# Designing a nanobody against a bacterial tautomerase

The target is a tautomerase from Pseudomonadota: MFKMMDCRVKPGNDNGRSTTSRERRMPEITVSMAEGRTDEQKAGMMRDITQALVKNLGVDADAVVIQINEAPLRHKMKGGKTFVERAAAAKK

The starting nanobody, numbered sequentially along its chain: EVQLVESGGGLVQPGGSLTLSCAASGFTFSNYLMAWYRQAPGKKRELVAYIFQNGSTYYMKSVKGRFTISRDNAKNSVYLQMNSLRAEDTAVYYCAASQDEDFDFYWGQGTLVTVSS

Structure prediction before any mutation:
């Protein structure tokens, strides 16, 4: 899930401002995935995500921060089974 | 259409070696995890080894140190070098390919390996 730039808060008598410094807040995207993809694929993915945010949200590319969190298959689980266990049980 | 075609199976004596090959077509080979499975008579199909898109490998304990999985993306092929073969390695060996972590594989037809005196 990525973060988007917050709406600006108009100046008010009560100083109820969410600060425009939030406009400097960078979109942050974390991609959680299992191990195994190449560095070229991962870098290409991150570049394409960056450009999607630039195109659709109008942010500067330099404001986009992306991190990949990889897990070994033995440390990733779906439905109560590790992905190694799922591979071992594969059928069809 | 997707095809996986295994070759290289045969009869070999205990302690011997074989190389299995699997030629792939119909998909972008470098984007797929490749694997070898085997099925002995009367037993469930079991994982032998897999190789990720980046070349990293995993082996089941029963074959680690004796078998080597490799891939050649230029030839759209995956290989299984089997050394120090034992009678319990007798099985039909299947090549498998998956693009995702759910291991929804495409399967080959299988090649028979018989390890017997």

All structures and outcomes here are computed predictions that have not been checked by experiment.

## CDR2 and the target loop around G36

Suppose I introduce F52->Y + Q53->Y + N54->H into the nanobody's CDR2. F52 rests against the target's E35, G36 and L73. Q53 and N54 form backbone-to-backbone hydrogen bonds with target G36, and N54 also touches target T38. What happens to binding?

Predicted binding decreases, so the starting design remains the baseline. The variant cannot be placed reliably on the target. Larger side chains may crowd the close backbone pairing with G36, though no single replacement can be blamed.

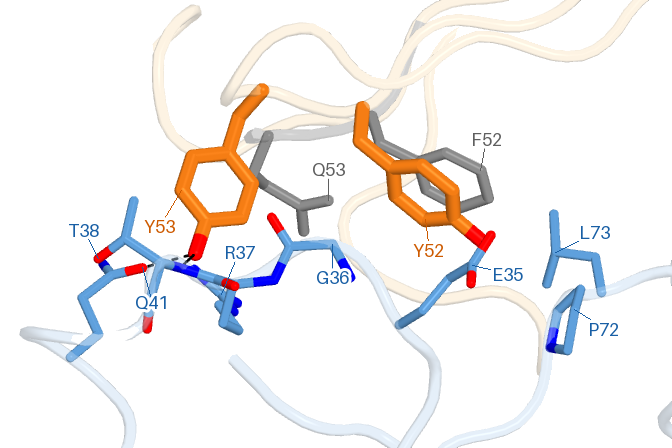
Q53->Y and F52->Y, with old side chains in gray and new ones in orange, beside target residues in blue, including E35, G36, R37 and L73. Here and below, any dashes link polar atoms that lie close in one sampled model; only those that persist from model to model count as bonds in the text.

## Positions 52 and 103, between loop and helix

In CDR3, F103 lies against F83, R86 and A87 on a target helix, while the binder's F52 meets the target's G36 loop and L73. If I introduce F52->L + F103->S, does binding go down?

No, it is predicted to hold about steady, and the baseline stays. L52 keeps the loop contacts but not L73, and the small S103 finds no lasting partner. The nanobody shifts: its Y37 leaves target A87 and A90, its L47 trades target A88 for V84, and its F105 reaches target F83 and A87. That repacking may compensate for the missing ring at 103.

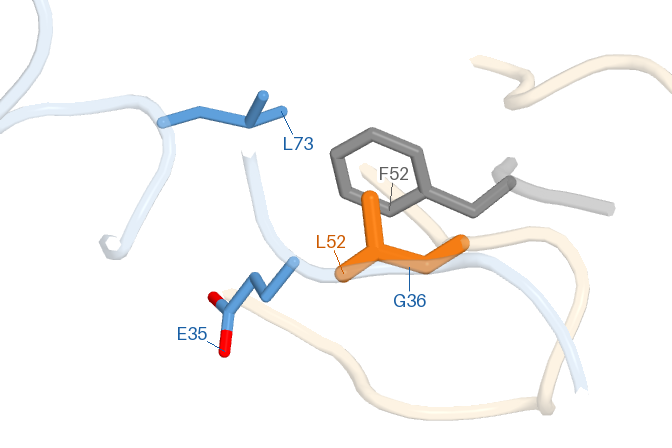
F52->L beside target residues E35, G36 and L73.

F52->H + F103->L changes the same pair, putting a polar ring against the target loop and a branched side chain against the helix. Does this variant outperform the baseline at binding?

No, it is predicted to underperform and is set aside. With no dependable bound structure, there are no contacts to show which replacement is responsible.

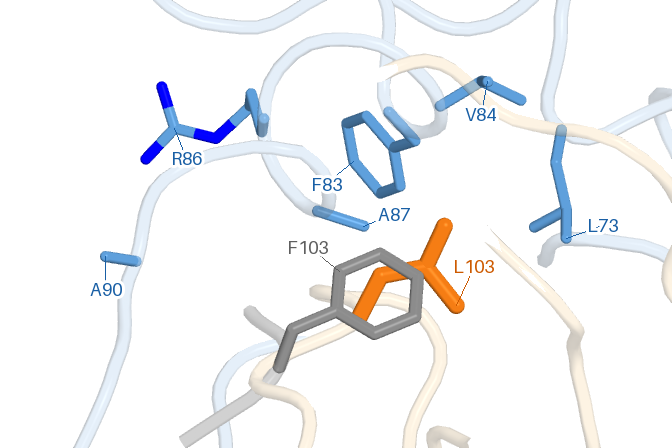
F103->L near target residues L73, F83, R86 and A87.

F52->L + F103->W shrinks the side chain beside target E35 and G36 and enlarges the one on target F83, R86 and A87. Is this variant worth synthesizing if my goal is tighter predicted binding?

Yes, likely so: predicted binding improves, and it becomes the baseline. L52 keeps the old phenylalanine's partners. W103 sits against target L73, R86 and A87 and donates a hydrogen bond to the backbone of target F83, which a phenyl ring cannot do. The binder's E101 gains target L73 but loses its hydrogen bond to target A34, and D102 loses its salt bridge to target R86. Since L52 paired with serine brings no gain, tryptophan probably makes the difference in this setting.

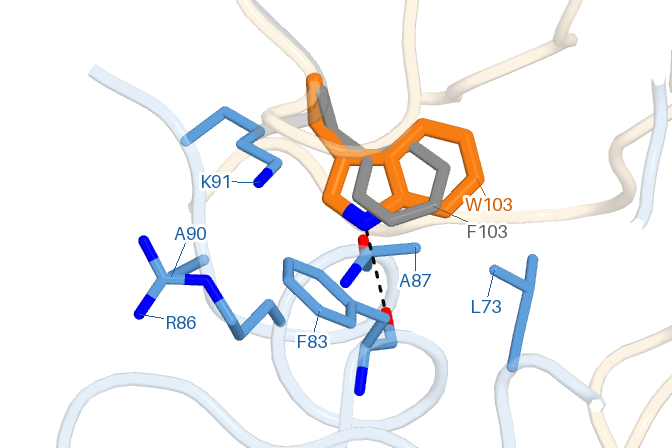
F103->W among target residues L73, F83, R86 and A87.

## CDR3 beside target R37 and K78

Next I introduce Q99->Y + D102->Y. The binder's Q99 hydrogen-bonds through its backbone to target R37, and D102 forms a salt bridge with target K78. What happens to binding?

It is predicted to increase, and both tyrosines join the baseline. Y99 keeps the backbone bond, which needs no particular side chain. Y102 gives up the salt bridge to lie against target K78 and F83. Elsewhere, binder R45 reaches target K92, and L52 slips off target L73. A ring covering lysine's hydrocarbon stem and a neighboring phenylalanine may be worth more than the charge pair, although the replacements are not tested separately.

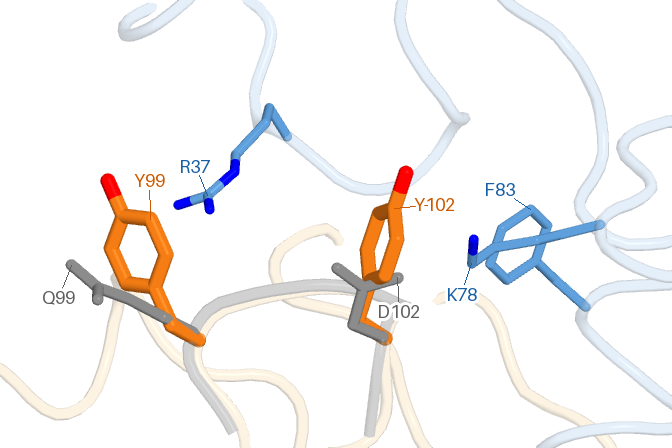
D102->Y and Q99->Y with target residues R37, K78 and F83.

## Position 103 together with CDR1 and CDR2

The binder's L33 and T57 have no lasting contact with the target, whereas W103 is hydrogen-bonded to its helix. So if I introduce L33->M + T57->P + W103->L, does binding go down?

Yes, predicted binding drops sharply, and the baseline is kept. No reliable complex emerges. Leucine lacks tryptophan's broad face and hydrogen-bond donor, which may matter in this combination, but the other replacements could also disturb the loops.

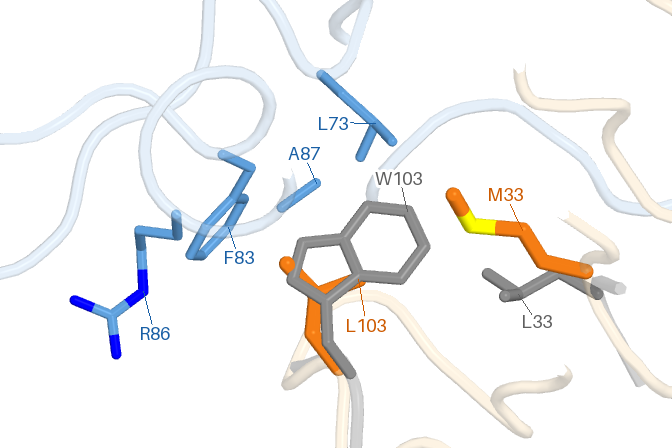
W103->L and L33->M, shown with target residues L73, F83, R86 and A87.

In CDR1, N31 hydrogen-bonds to target Q41 and, through its backbone, to target R37. N31->I + W103->L changes both this residue and the tryptophan on the helix. Does it outperform the baseline?

No, it is expected to bind far worse and is dropped. Its position on the target is uncertain. Neither new side chain can form hydrogen bonds, so the variant may lose its hold at separate sites without gaining anything in return.

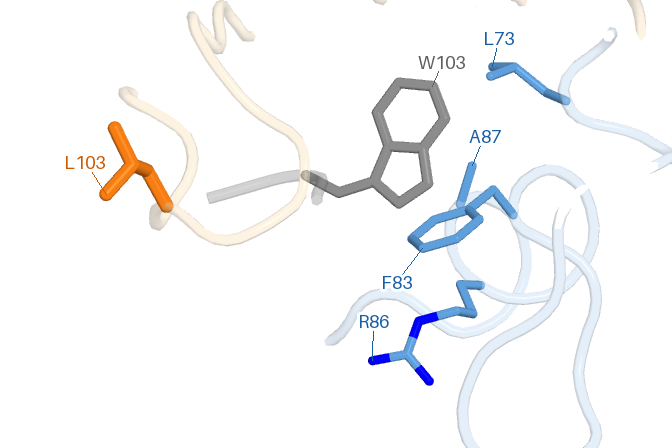
W103->L, with the variant laid onto the earlier design's pose, near target L73, F83, R86 and A87.

The binder's F29, also in CDR1, has no regular partner on the target. Going by predicted binding, is F29->T + W103->L, which again removes the ring from the helix, worth making?

No, it is predicted to bind much worse, and the baseline stands. No clear arrangement on the target emerges. A phenylalanine at 29 usually tucks into the nanobody and supports CDR1, so threonine might alter that loop just as CDR3 loses contact area.

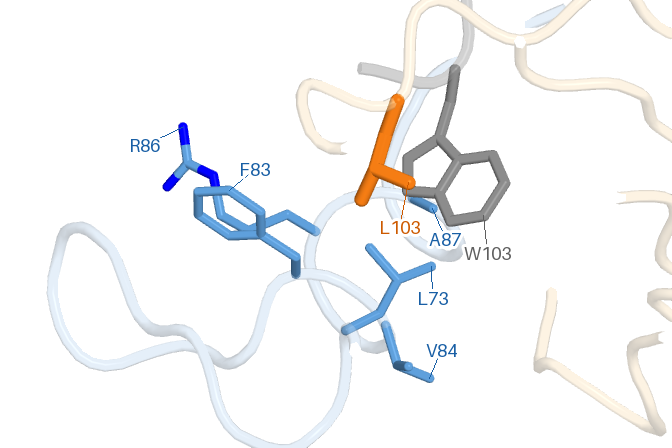
W103->L facing target residues L73, F83, V84, R86 and A87.

Suppose I introduce only L33->M + W103->L, changing a residue with no stable target contact along with the tryptophan on the helix. What happens to binding?

Predicted binding decreases greatly, and this variant is also left behind. There is no trustworthy structure to inspect, but the result shows that the earlier loss with these replacements does not require proline at 57.

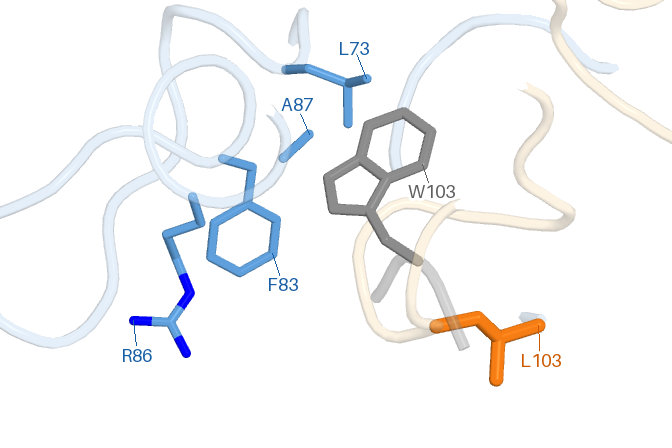
W103->L beside target residues L73, F83, R86 and A87.

The complementary variant is T57->P + W103->L, in which only the tryptophan has steady target contacts to lose. If I introduce this pair, does binding go down?

Yes, it falls steeply in the prediction, with no well-defined complex, so the baseline is unchanged. W103->L is the common thread in these losses, suggesting that leucine serves poorly in these combinations. It always comes with another replacement, however, so its own effect is unknown.

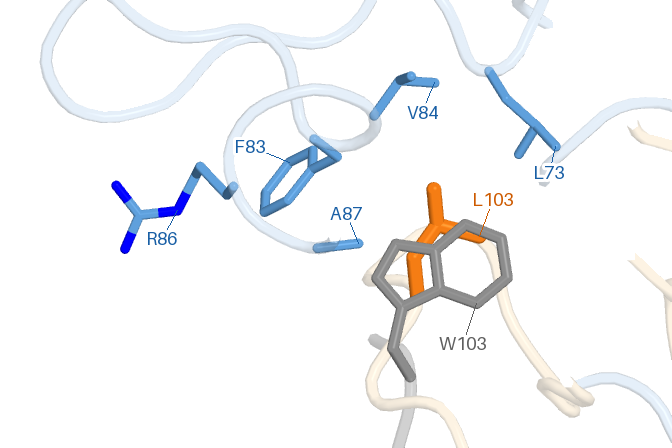
W103->L with target L73 and the helix residues F83, V84, R86 and A87.

## Around target K76, K78 and F83

The binder's Y50 touches target L73 and A87. Its E101 nestles against target A34, L73 and F83 and forms a salt bridge with target K76. Does Y50->F + E101->M outperform the baseline?

No, it is predicted to underperform by a wide margin and is not kept. F50 retains the same partners, M101 still touches L73 and F83, and binder L52 and Y58 even gain contact with target L73. Missing are the A34 contact and the K76 salt bridge. Extra hydrophobic contact seems a poor substitute for that charge pair, though the lost hydroxyl at 50 could contribute.

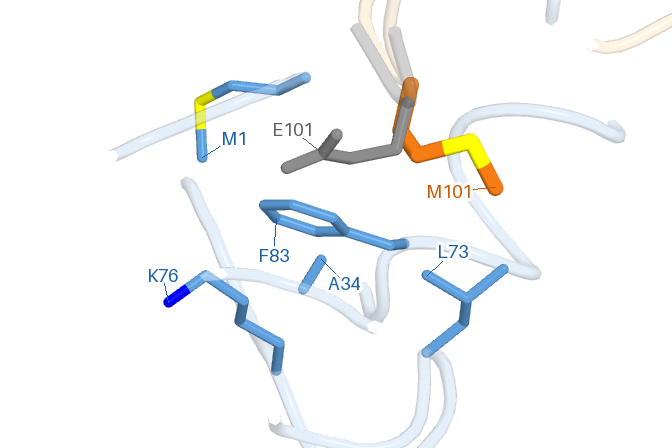
E101->M among target residues A34, L73, K76 and F83.

The binder's D100 only grazes target R37, while its neighbor E101 pairs with target K76. Is D100->Y + E101->Q worth synthesizing if I want a variant predicted to bind more tightly?

No, it is expected to bind far worse, so the baseline stays. No convincing placement is found. Glutamine has nearly the shape of glutamate without the charge, which again suggests that the salt bridge matters. The bulky tyrosine at 100 removes another negative charge and may share the blame.

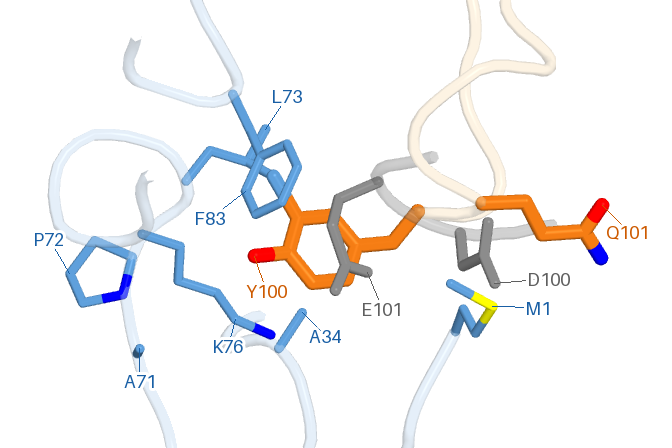
D100->Y and E101->Q near target residues including A34, L73, K76 and F83.

Now I introduce Y58->F + Y102->I. The binder's Y58 leans on target V84, and Y102 covers target K78 and F83. What happens to binding?

It decreases in the prediction, and both tyrosines stay. F58 still meets V84 and binder L52 regains target L73, but I102 makes no lasting contact. The likely cost is at 102, where a short, branched side chain cannot span the surface that the ring covers.

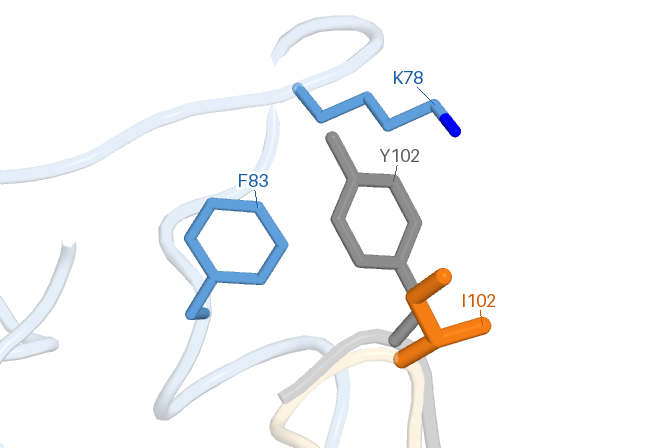
Y102->I beside target residues K78 and F83.

## Combinations across the binding loops

The binder's N31 and Y99 both make backbone hydrogen bonds to target R37, N31 also bonds to target Q41, and E101 pairs with target K76. If I introduce N31->D + Y99->D + E101->F, does binding go down?

Yes, a large drop is predicted, and the variant is discarded. Its contacts cannot be read reliably. Still, every variant that removes the charge at 101 fares much worse, and new acidic residues near target R37 apparently do not compensate.

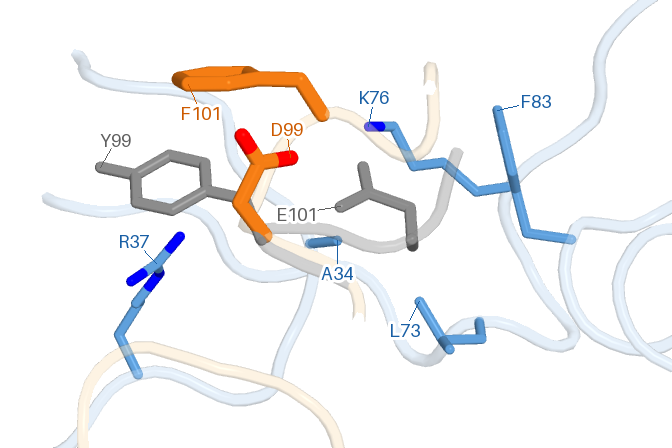
E101->F and Y99->D, laid onto the earlier design's pose, with target A34, R37, L73, K76 and F83.

N54->S + Y102->D + W103->L changes the binder residues that meet target G36, the K78 and F83 patch, and the helix, respectively. Does it outperform the baseline?

No, its predicted binding is far weaker, and it is not carried forward. No clear bound arrangement appears. Aspartate at 102 is tolerated in the starting design, so the trouble may lie in removing neighboring CDR3 rings while also altering CDR2.

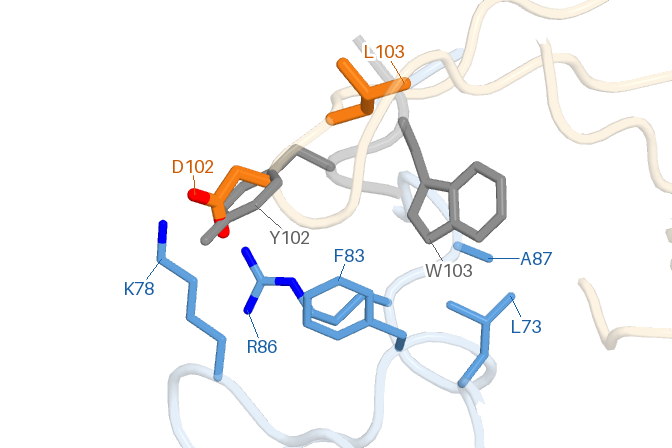
W103->L and Y102->D with target residues L73, K78, F83, R86 and A87.

In the baseline, N31 bonds to target R37 and Q41, Y50 touches target L73 and A87, and L52 lies along target E35 and G36. Is N31->G + Y50->L + L52->P worth making?

No, its computed binding is much worse, and the baseline holds. Without a credible complex, the cause is a guess. Glycine loosens a backbone and proline restricts it, so either could distort the binder's loops, while leucine offers less surface at 50.

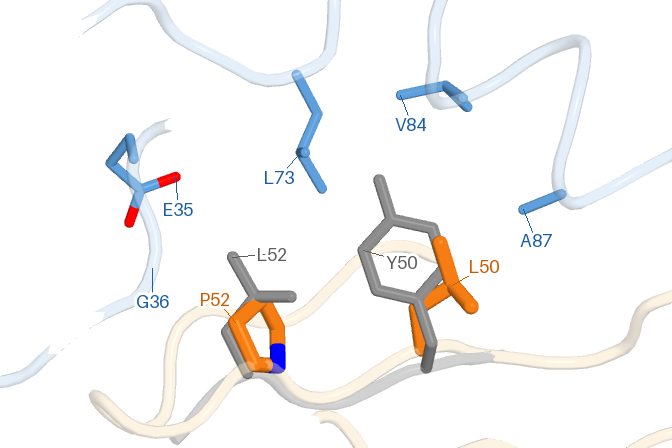
L52->P and Y50->L near target residues E35, G36, L73, V84 and A87.

Suppose I introduce F29->T + N31->I + W103->L. The binder's F29 has no lasting target contact, N31 bonds to target R37 and Q41, and W103 sits against target L73 and the helix. What happens to binding?

Predicted binding increases, and this variant becomes the baseline. The new side chains do little directly: T29 just brushes target M1, I31 has no steady partner, and L103 touches only target A87. Their neighbors do more. Binder S30 now hydrogen-bonds to target Q41, and binder Y32 bonds to the backbone of target E35 and rests on G36. CDR2 gives up some packing against target G36 and T38.

Either CDR1 replacement alone with W103->L is predicted to bind far worse, so the gain appears to need both. Together they may reshape CDR1 and bring S30 and Y32 to the target.

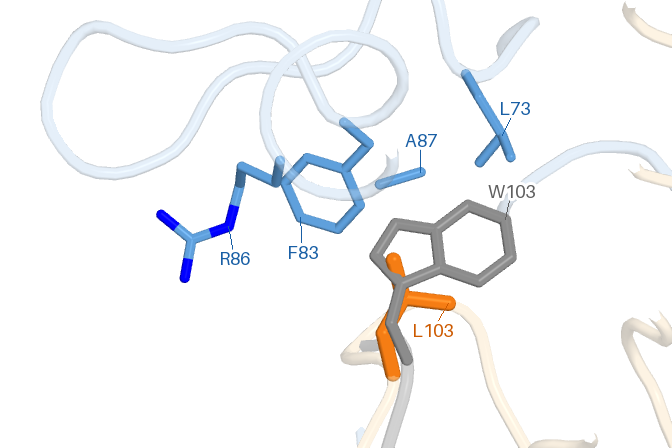
W103->L shown against target residues L73, F83, R86 and A87.

## What this target wants from a binder

The best design overall carries F29->T + N31->I + F52->L + Q99->Y + D102->Y + F103->L relative to the start. It is predicted to bind far better than the starting nanobody, with moderate confidence in the modelled interface.

Its sequence is: EVQLVESGGGLVQPGGSLTLSCAASGFTTSIYLMAWYRQAPGKKRELVAYILQNGSTYYMKSVKGRFTISRDNAKNSVYLQMNSLRAEDTAVYYCAASYDEYLDFYWGQGTLVTVSS

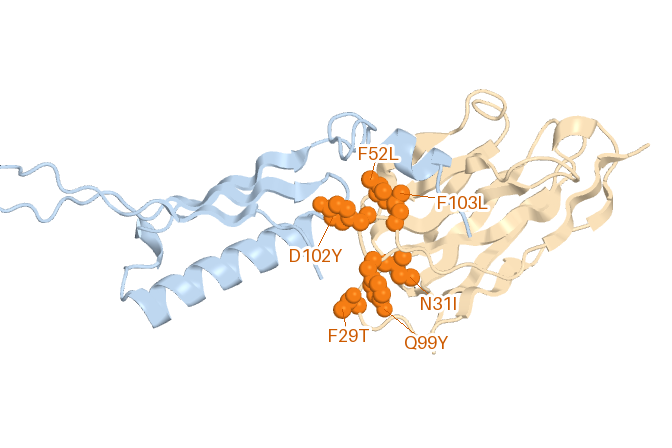
The whole final complex, with the target in pale blue, the binder in pale orange and the side chains that differ from the start as orange spheres.

In CDR3, the predictions favor glutamate at 101 to pair with target K76, and an aromatic ring at 102 to cover target K78 and F83. Along the target's E35 to R37 loop, they favor backbone hydrogen bonds from binder positions 53, 54 and 99, with leucine at 52 alongside. The binder's Y37, L47, Y50, Y58, F105 and W107 supply a largely hydrophobic surface for target L73, the helix and the tail beyond it.

The preference at 103 depends on CDR1. Tryptophan does best with the original loop, while leucine comes out ahead only alongside both T29 and I31, when binder S30 and Y32 hydrogen-bond to the target.

The predictions argue against taking only part of that combination, neutralizing 101 or removing the ring at 102. They also disfavor the variants that fill 52 to 54 with aromatic rings or put proline at 52. Because every variant changes several residues, these preferences are best supported in the combinations where they appear.